Nanobody design against a DUF2007 domain

The target is a DUF2007 domain-containing protein from Candidatus Anoxychlamydiales bacterium, possibly a single domain of it: MSEIVCIKIFIDKLKAEICKDYLSKEGIVSYLNSDDCGGLEPQMAIHGVKLMVNEEDSKRALALISDLETN

The starting binder is a 124-residue nanobody: QVQLQESGGGLVQAGGSLRLSCAASGRTSSLFAVGWFRQAPGKEREFVATVFLEVGMIVYADFVKGRFTLSRDNAKNMVYLQMNSLKPEDTAVYYCGAFTEGIYSIRARYYDYWGQGTQVTVSS

Co-folded model of the target and the binder:
């Protein structure tokens, strides 16, 4: 069973949307929300705009985001 | 690659205070999160508090209710847990845990590095 995990938290909603679009172009399904990371970690519900992916995609998604931030 | 060592546990009466310390050494610049968990006999390891180092965000378990405060001293690679208004149900072994993967999670399975634990005993 695939879990949804939070890989980045944004204050800037536009930057979050740019990252989501980038992941989509690379074939990774991702989600933006400001709640408890899809109901799995309610302690996280009060912090920023969260970018979430399926856990099996998390390593690749993290690498792609790292490349985007350094270029 | 990262070593963690807890200290500051002990025996304290209900209503008392303790400060736990976690000293990190090794490749500490790679750490993404450092936090505290606890485990009472016969129970699973339970989340207490964590700081996500990149953004400085601190998350507490609901049972903390303002009684515990997590803080850090980056120059000394130390993370502290100030525990006030202690109750007998806080009795447990407290573990410092840490991980390097860039996932914002409080679940124990993401923590790759653990200390040996420090016993906290709260008497009536």
């Amino acid at each position: 069973m695939s879990e949804i995990v939070c890989i980045k938290i944004f204050i800037d909603k536009l930057k979050a949307e740019i990252c989501k679009d980038y992941l989509s172009k690379e074939g990774i399904v991702s989600y933006l929300n400001s709640d408890d990371c899809g109901g799995l970690e309610p302690q996280m519900a009060i912090h920023g705009v969260k970018l979430m992916v399926n856990e099996e995609d998390s390593k690749r998604a993290l690498a792609l985001i790292s490349d985007l931030e350094t270029n | 690659q990262v070593q963690l060592q807890e200290s500051g546990g002990g025996l304290v009466q209900a209503g008392g205070s303790l400060r736990l310390s976690c000293a990190a050494s090794g490749r500490t610049s790679s750490l993404f999160a450092v936090g505290w968990f606890r485990q009472a006999p016969g129970k699973e390891r339970e989340f207490v508090a964590t700081v996500f180092l990149e953004v400085g965000m601190i998350v507490y378990a609901d049972f903390v209710k303002g009684r515990f405060t997590l803080s850090r001293d980056n120059a000394k690679n130390m993370v502290y847990l100030q525990m006030n208004s202690l109750k007998p149900e806080d009795t447990a072994v407290y573990y410092c845990g840490a991980f390097t993967e860039g996932i914002y999670s409080i679940r124990a399975r993401y923590y790759d590095y653990w200390g040996q634990g420090t016993q906290v005993t709260v008497s009536s």

The site on the target comprises strand residues Val5 to Ile9, loop residues including Glu3, Glu41, Gln43, Met44, Ile46 and His47, and helix residues Glu55, Ser58 and Leu62. The binder's CDR3 pairs its backbone with the strand, and CDR2 lies against target Ile9 and Met44. Numbering is sequential along each chain and follows no antibody scheme. All structures and effects on binding here are computed, not measured.

Design 1 makes the edits L31I, F99N and I106T, and predicted binding goes up. Binder Ile106 in CDR3 packs against target Gln43 and hydrogen bonds through its backbone to Glu41. Threonine keeps these contacts, adds hydrogen bonds to Glu41 and Gln43, and reaches Met44. Its hydroxyl plausibly suits this polar loop, though the other edits, both without steady target contact, may contribute. All three are carried forward.

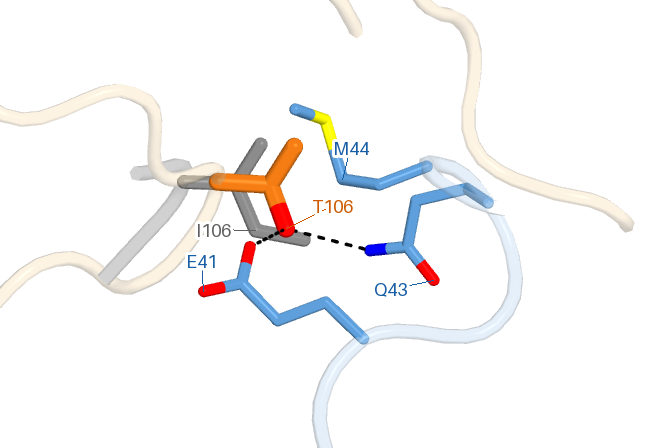
I106T beside target Glu41, Gln43 and Met44, with the old side chain gray, the new one orange and target residues blue. Throughout, dashed lines are the polar contacts of just the one model drawn; only those that persist from model to model count as bonds in the text.

Design 2 makes F32H and Y104L, and is predicted to bind better than the best design so far. Like the tyrosine, binder Leu104 pairs its backbone with target Cys6 and packs along Cys6 to Ile9. Binder Phe52 and Val55 now reach target Ile9, and binder Ile103 reaches target Ser58, so the smaller side chain may let its neighbors settle closer. Position 32 in CDR1 has no lasting contact either way. Both edits are kept.

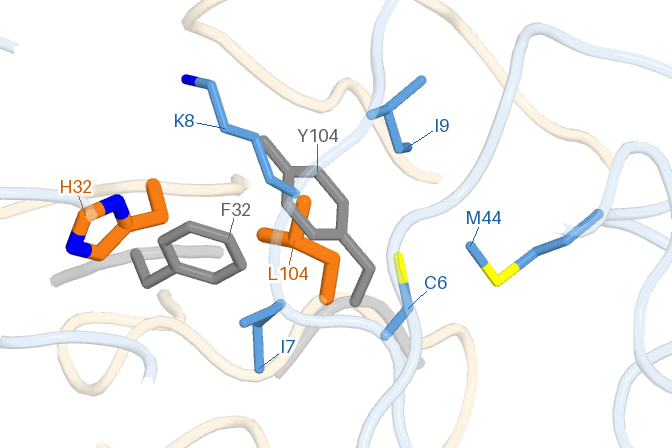
Y104L and F32H, with target Cys6 to Ile9 and Met44.

Design 3, with V59I, S105Q and R107F, should bind far less tightly than the best design so far. No reliable pose emerges. Binder Val59 ordinarily touches target Gln43, Ser105 hydrogen bonds to target Glu41, and Arg107 forms a salt bridge with target Glu3. Phenylalanine cannot replace that charge, and glutamine may be too long for the serine's place. The edits are dropped.

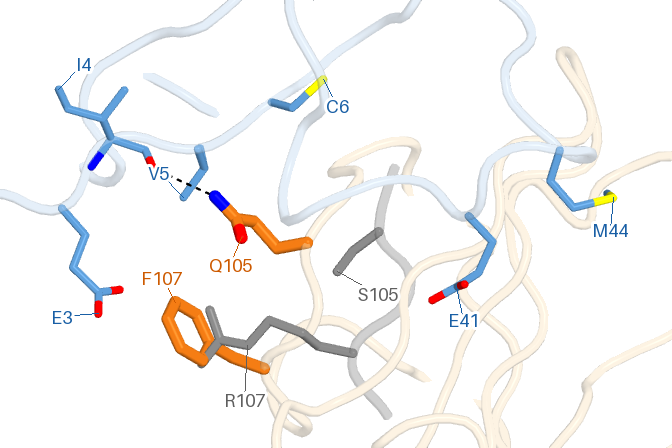
S105Q and R107F, with target Glu3 to Cys6, Glu41 and Met44.

Design 4 combines G102D, L104N and T106I, which are strongly detrimental to predicted binding. The model cannot place the binder with confidence. Binder Gly102 only grazes target Cys6, Ile7 and Leu62, a largely nonpolar spot for an aspartate. The other edits remove the leucine on the strand and the hydroxyl near target Glu41, so there are several possible causes. None is kept.

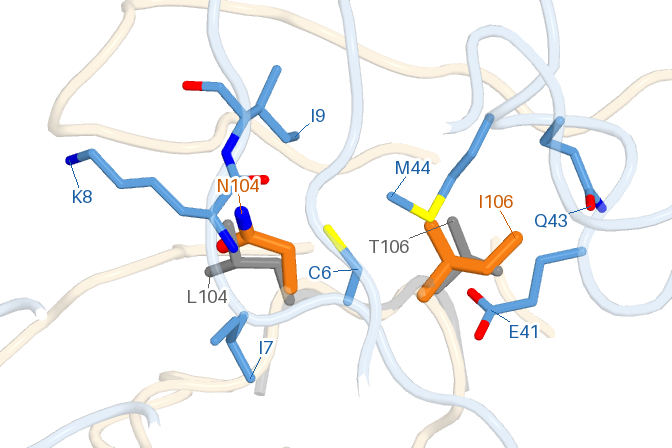
L104N and T106I laid onto the earlier pose, with target Cys6 to Ile9, Glu41, Gln43 and Met44.

Design 5 makes G102I and T106H, and predicted binding falls sharply. The pose is uncertain. Isoleucine adds bulk where the binder's glycine passes the target strand, and histidine puts a ring in place of the compact threonine beside target Glu41. Crowding at either position is plausible, and both edits are discarded.

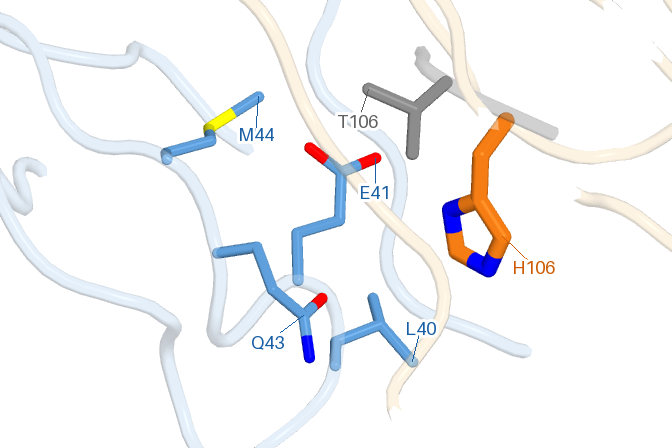
T106H, with target Leu40, Glu41, Gln43 and Met44.

Design 6 carries F52Y, G102E and L104Y, and is predicted to bind much worse. Binder Glu102 packs on target Leu62, and Tyr104 holds the strand while also touching Met44. In CDR2, however, Tyr52 and Val55 lose target Ile9, and Glu54 loses its salt bridge with target Lys8. The larger side chains may hold CDR2 away from the strand. Design 2 remains the best design so far.

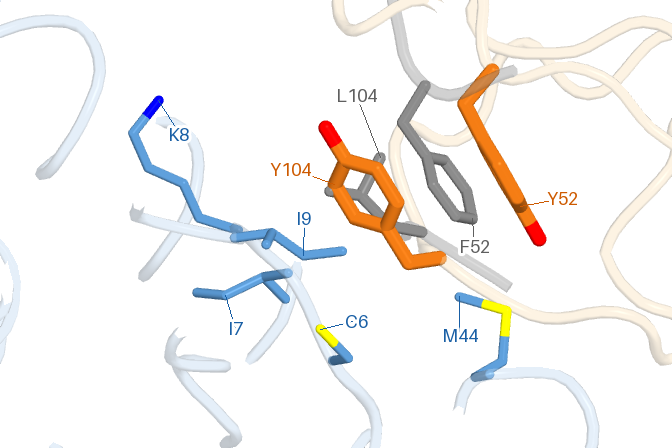
L104Y and F52Y, with target Cys6 to Ile9 and Met44.

Design 7, with V59S, I103M and S105N, should bind far more weakly, and has no dependable pose. Serine offers less nonpolar surface than binder Val59 for packing on target Gln43. Methionine is more flexible than Ile103, which rests on target Val5 and Ser58, and asparagine may not reproduce the serine's hydrogen bond to target Glu41. Their effects cannot be separated, and none is retained.

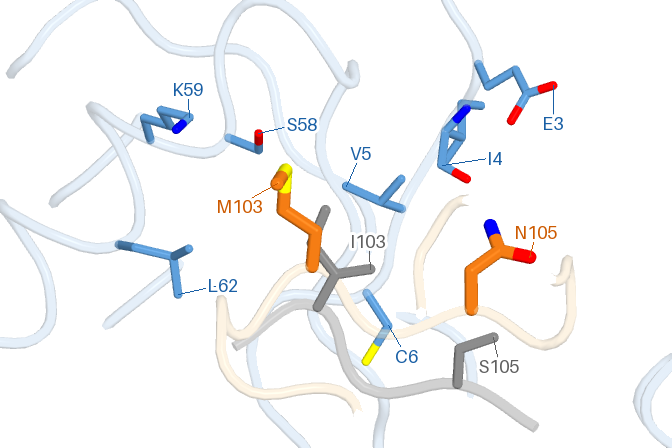
I103M and S105N, with target Glu3 to Cys6, Ser58, Lys59 and Leu62.

Design 8 introduces M57T, I103K and L104K, at a heavy cost to predicted binding. Its placement is unresolved. The lysines replace the binder's hydrophobic pair on the strand, probably putting charge against target Val5, Ile7 and Ile9 and near Lys8. Threonine also lacks the reach of binder Met57 toward target Ile9 and His47. The edits are set aside.

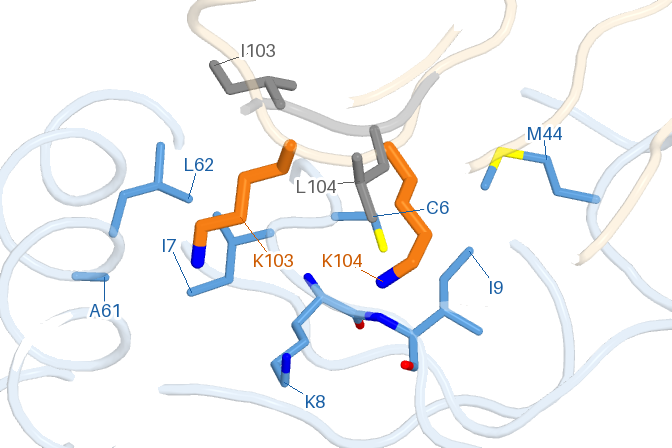
L104K and I103K laid onto the earlier pose, with target Cys6 to Ile9, Met44, Ala61 and Leu62.

Design 9 makes E54H, S105K and Y110N, and computed binding drops steeply. No trustworthy complex is found. The edits remove the binder's acid near target Lys8, the small hydroxyl at target Glu41, and the ring that packs on target Glu55. Lysine might seem a match for Glu41, but may be too long to fit. Which edit matters most is unclear, and all are dropped.

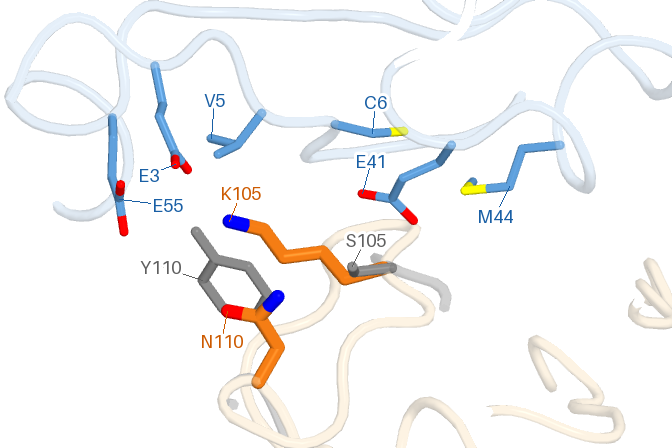
Y110N and S105K laid onto the earlier pose, with target Glu3, Val5, Cys6, Glu41, Met44 and Glu55.

Design 10 carries T100D and L104Y, and is predicted to bind worse. Binder position 100 has no regular target contact, and Tyr104 touches the same strand residues as leucine. Binder Thr106 regains contact with target Gln43, which has come and gone between models, but the packing on target Ile9 and Ser58 gained in design 2 disappears. This supports leucine as the closer fit, although Asp100 could contribute. Neither edit is kept.

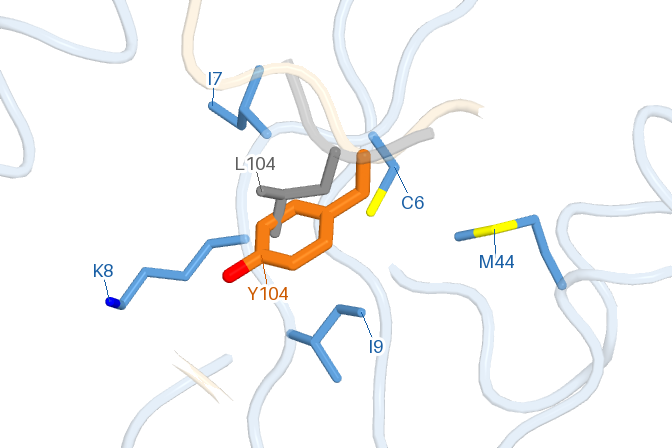
L104Y, with target Cys6 to Ile9 and Met44.

Design 11, with E54I, G56N and Y110F, should bind more tightly than the best design so far. Binder Phe110 still packs on target Glu55 but gives up the tyrosine's hydrogen bonds to Glu3 and Glu55. Replacing binder Glu54 removes both a salt bridge with target Lys8 and a like-charge approach to target Glu69. Neither Ile54 nor Asn56 touches the target consistently, while binder Val59 gains target Ile46. Less repulsion and added packing may outweigh the lost polar bonds, but no edit is isolated. All three are carried forward.

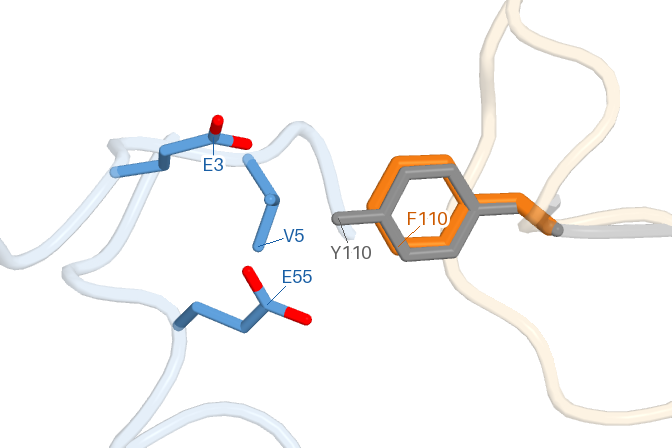
Y110F, with target Glu3, Val5 and Glu55.

Design 12 pairs F52I with L104V, which is very harmful to predicted binding. The pose becomes unreliable. Binder Phe52 and Leu104 both pack on target Ile9, and their replacements are shorter and branch next to the backbone. Hydrophobicity without the same reach and shape appears insufficient. Both edits are discarded.

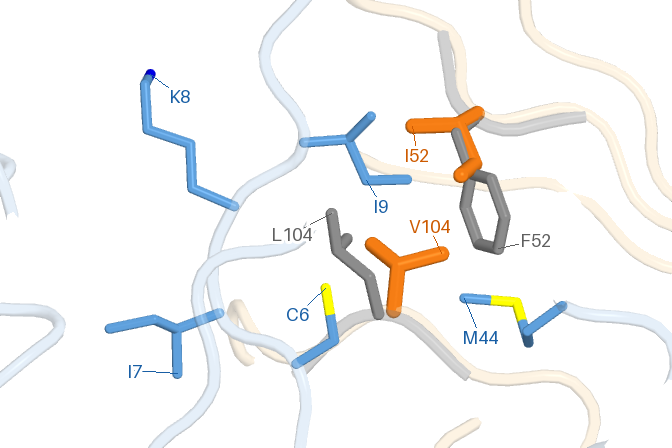
L104V and F52I laid onto the earlier pose, with target Cys6 to Ile9 and Met44.

Design 13 makes M57L and L104Q, and predicted binding goes far down. Binder Gln104 keeps the backbone pairing and adds a hydrogen bond to the backbone of target Ile9, but stops packing on Cys6 and Ile7. Binder Leu57 retains only target His47, losing Ile9 and Ile46, and Phe52 and Val59 also shed packing. The new hydrogen bond apparently cannot repay the lost nonpolar contact. Design 11 remains the best design so far.

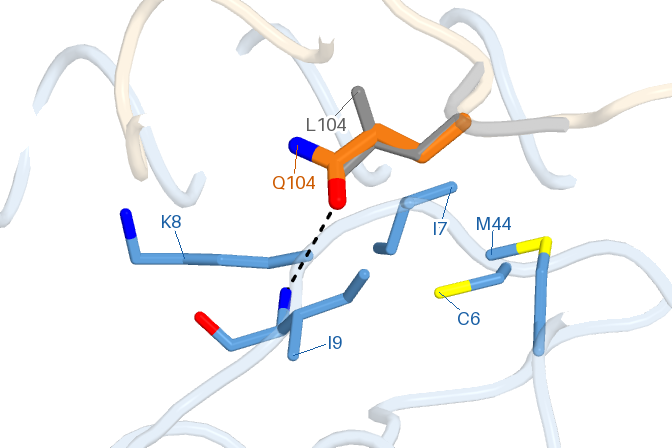
L104Q, with target Cys6 to Ile9 and Met44.

Design 14 carries L104Y, R109S and F110Y, and is modelled as binding much worse. Serine loses the salt bridges from binder Arg109 to target Glu3 and Glu55. Binder Tyr110 hydrogen bonds to Glu55 and touches target Val5, while Tyr104 keeps the strand contacts. CDR2 gains packing on target Met44 but loses some on Ile9 and Ile46. The missing charge and looser packing probably both matter, and the edits are dropped.

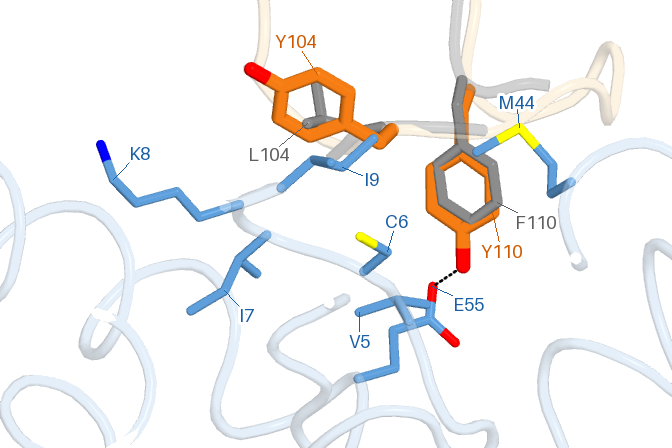
L104Y and F110Y, with target Val5 to Ile9, Met44 and Glu55.

Design 15, with G102R and R109K, should bind far less well. Binder Lys109 preserves the salt bridges with target Glu3 and Glu55, and Arg102 adds one with target Glu69 while packing on Leu62. Yet binder Phe52 and Val55 leave target Ile9, and Val59 leaves target Ile46. A side chain at 102 may shift the whole binder, although the lysine cannot be ruled out. Neither edit is retained.

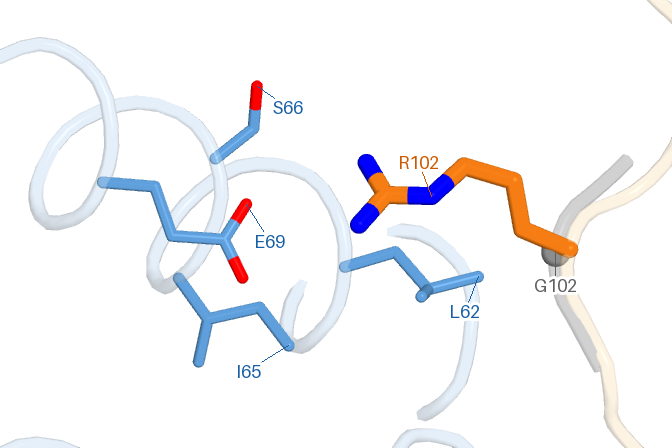
G102R, with target Leu62, Ile65, Ser66 and Glu69.

Design 16 combines F52M and T106N, which are strongly unfavorable for predicted binding. No convincing pose results. Methionine lacks the flat ring that binder Phe52 sets against target Ile9 and Met44. Asparagine is polar, but may not match the threonine's geometry at target Glu41 and Gln43. Both are set aside.

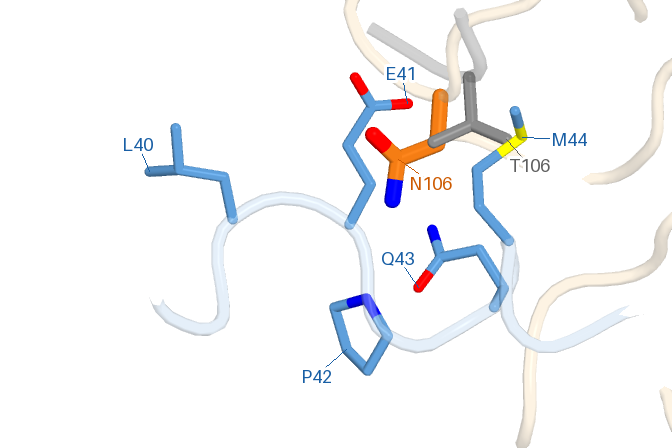
T106N laid onto the earlier pose, with target Leu40 to Met44.

Design 17 makes F52W, L104S and F110I, and predicted binding declines sharply. The binder's position is uncertain. Tryptophan may be too large beside target Ile9 and Met44, serine offers the strand little packing, and isoleucine removes the ring over target Glu55. None is kept.

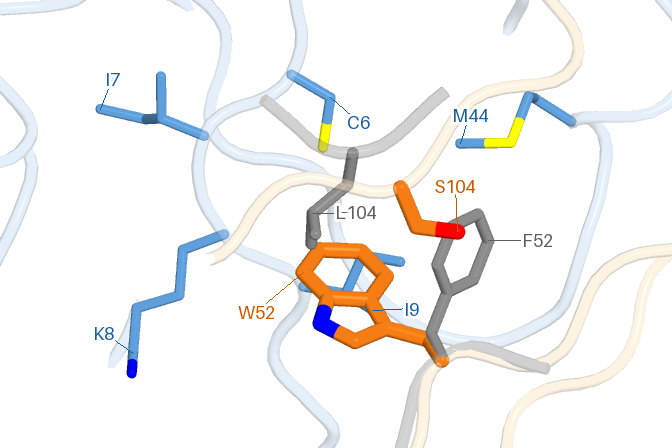
L104S and F52W laid onto the earlier pose, with target Cys6 to Ile9 and Met44.

The best design overall is design 11, which has a confidently modelled interface and is predicted to bind far better than the start. It carries L31I, F32H, E54I, G56N, F99N, Y104L, I106T and Y110F: QVQLQESGGGLVQAGGSLRLSCAASGRTSSIHAVGWFRQAPGKEREFVATVFLIVNMIVYADFVKGRFTLSRDNAKNMVYLQMNSLKPEDTAVYYCGANTEGILSTRARFYDYWGQGTQVTVSS

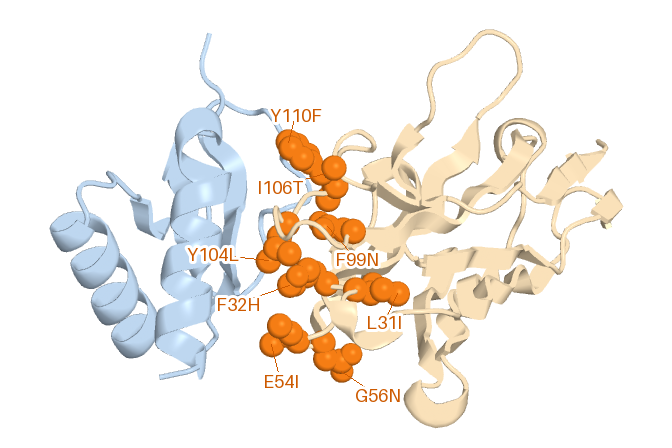
The final complex, with the target pale blue, the binder pale orange and side chains that differ from the start as orange spheres.

Edits always come in groups here, so preferences at single positions are inferences. The predictions favor a binder that pairs its backbone with target Cys6 and covers the strand with well-fitted nonpolar side chains: Ile103 and Leu104 in CDR3, with Phe52, Val55 and Met57 gathered around target Ile9, and Val59 against target Gln43 and Ile46. The target loop at Glu41 suits the small hydroxyls of binder Ser105 and Thr106. Target Glu3 and Glu55 suit the positive charges of binder Arg107 and Arg109, with a ring at 110 that needs no hydroxyl.

The predictions disfavor replacing binder Gly102, putting polar, charged or shorter residues at 103 and 104, enlarging 105 or 106, and reshaping Phe52. They also caution against gaining a hydrogen bond or salt bridge at the expense of packing around target Ile9.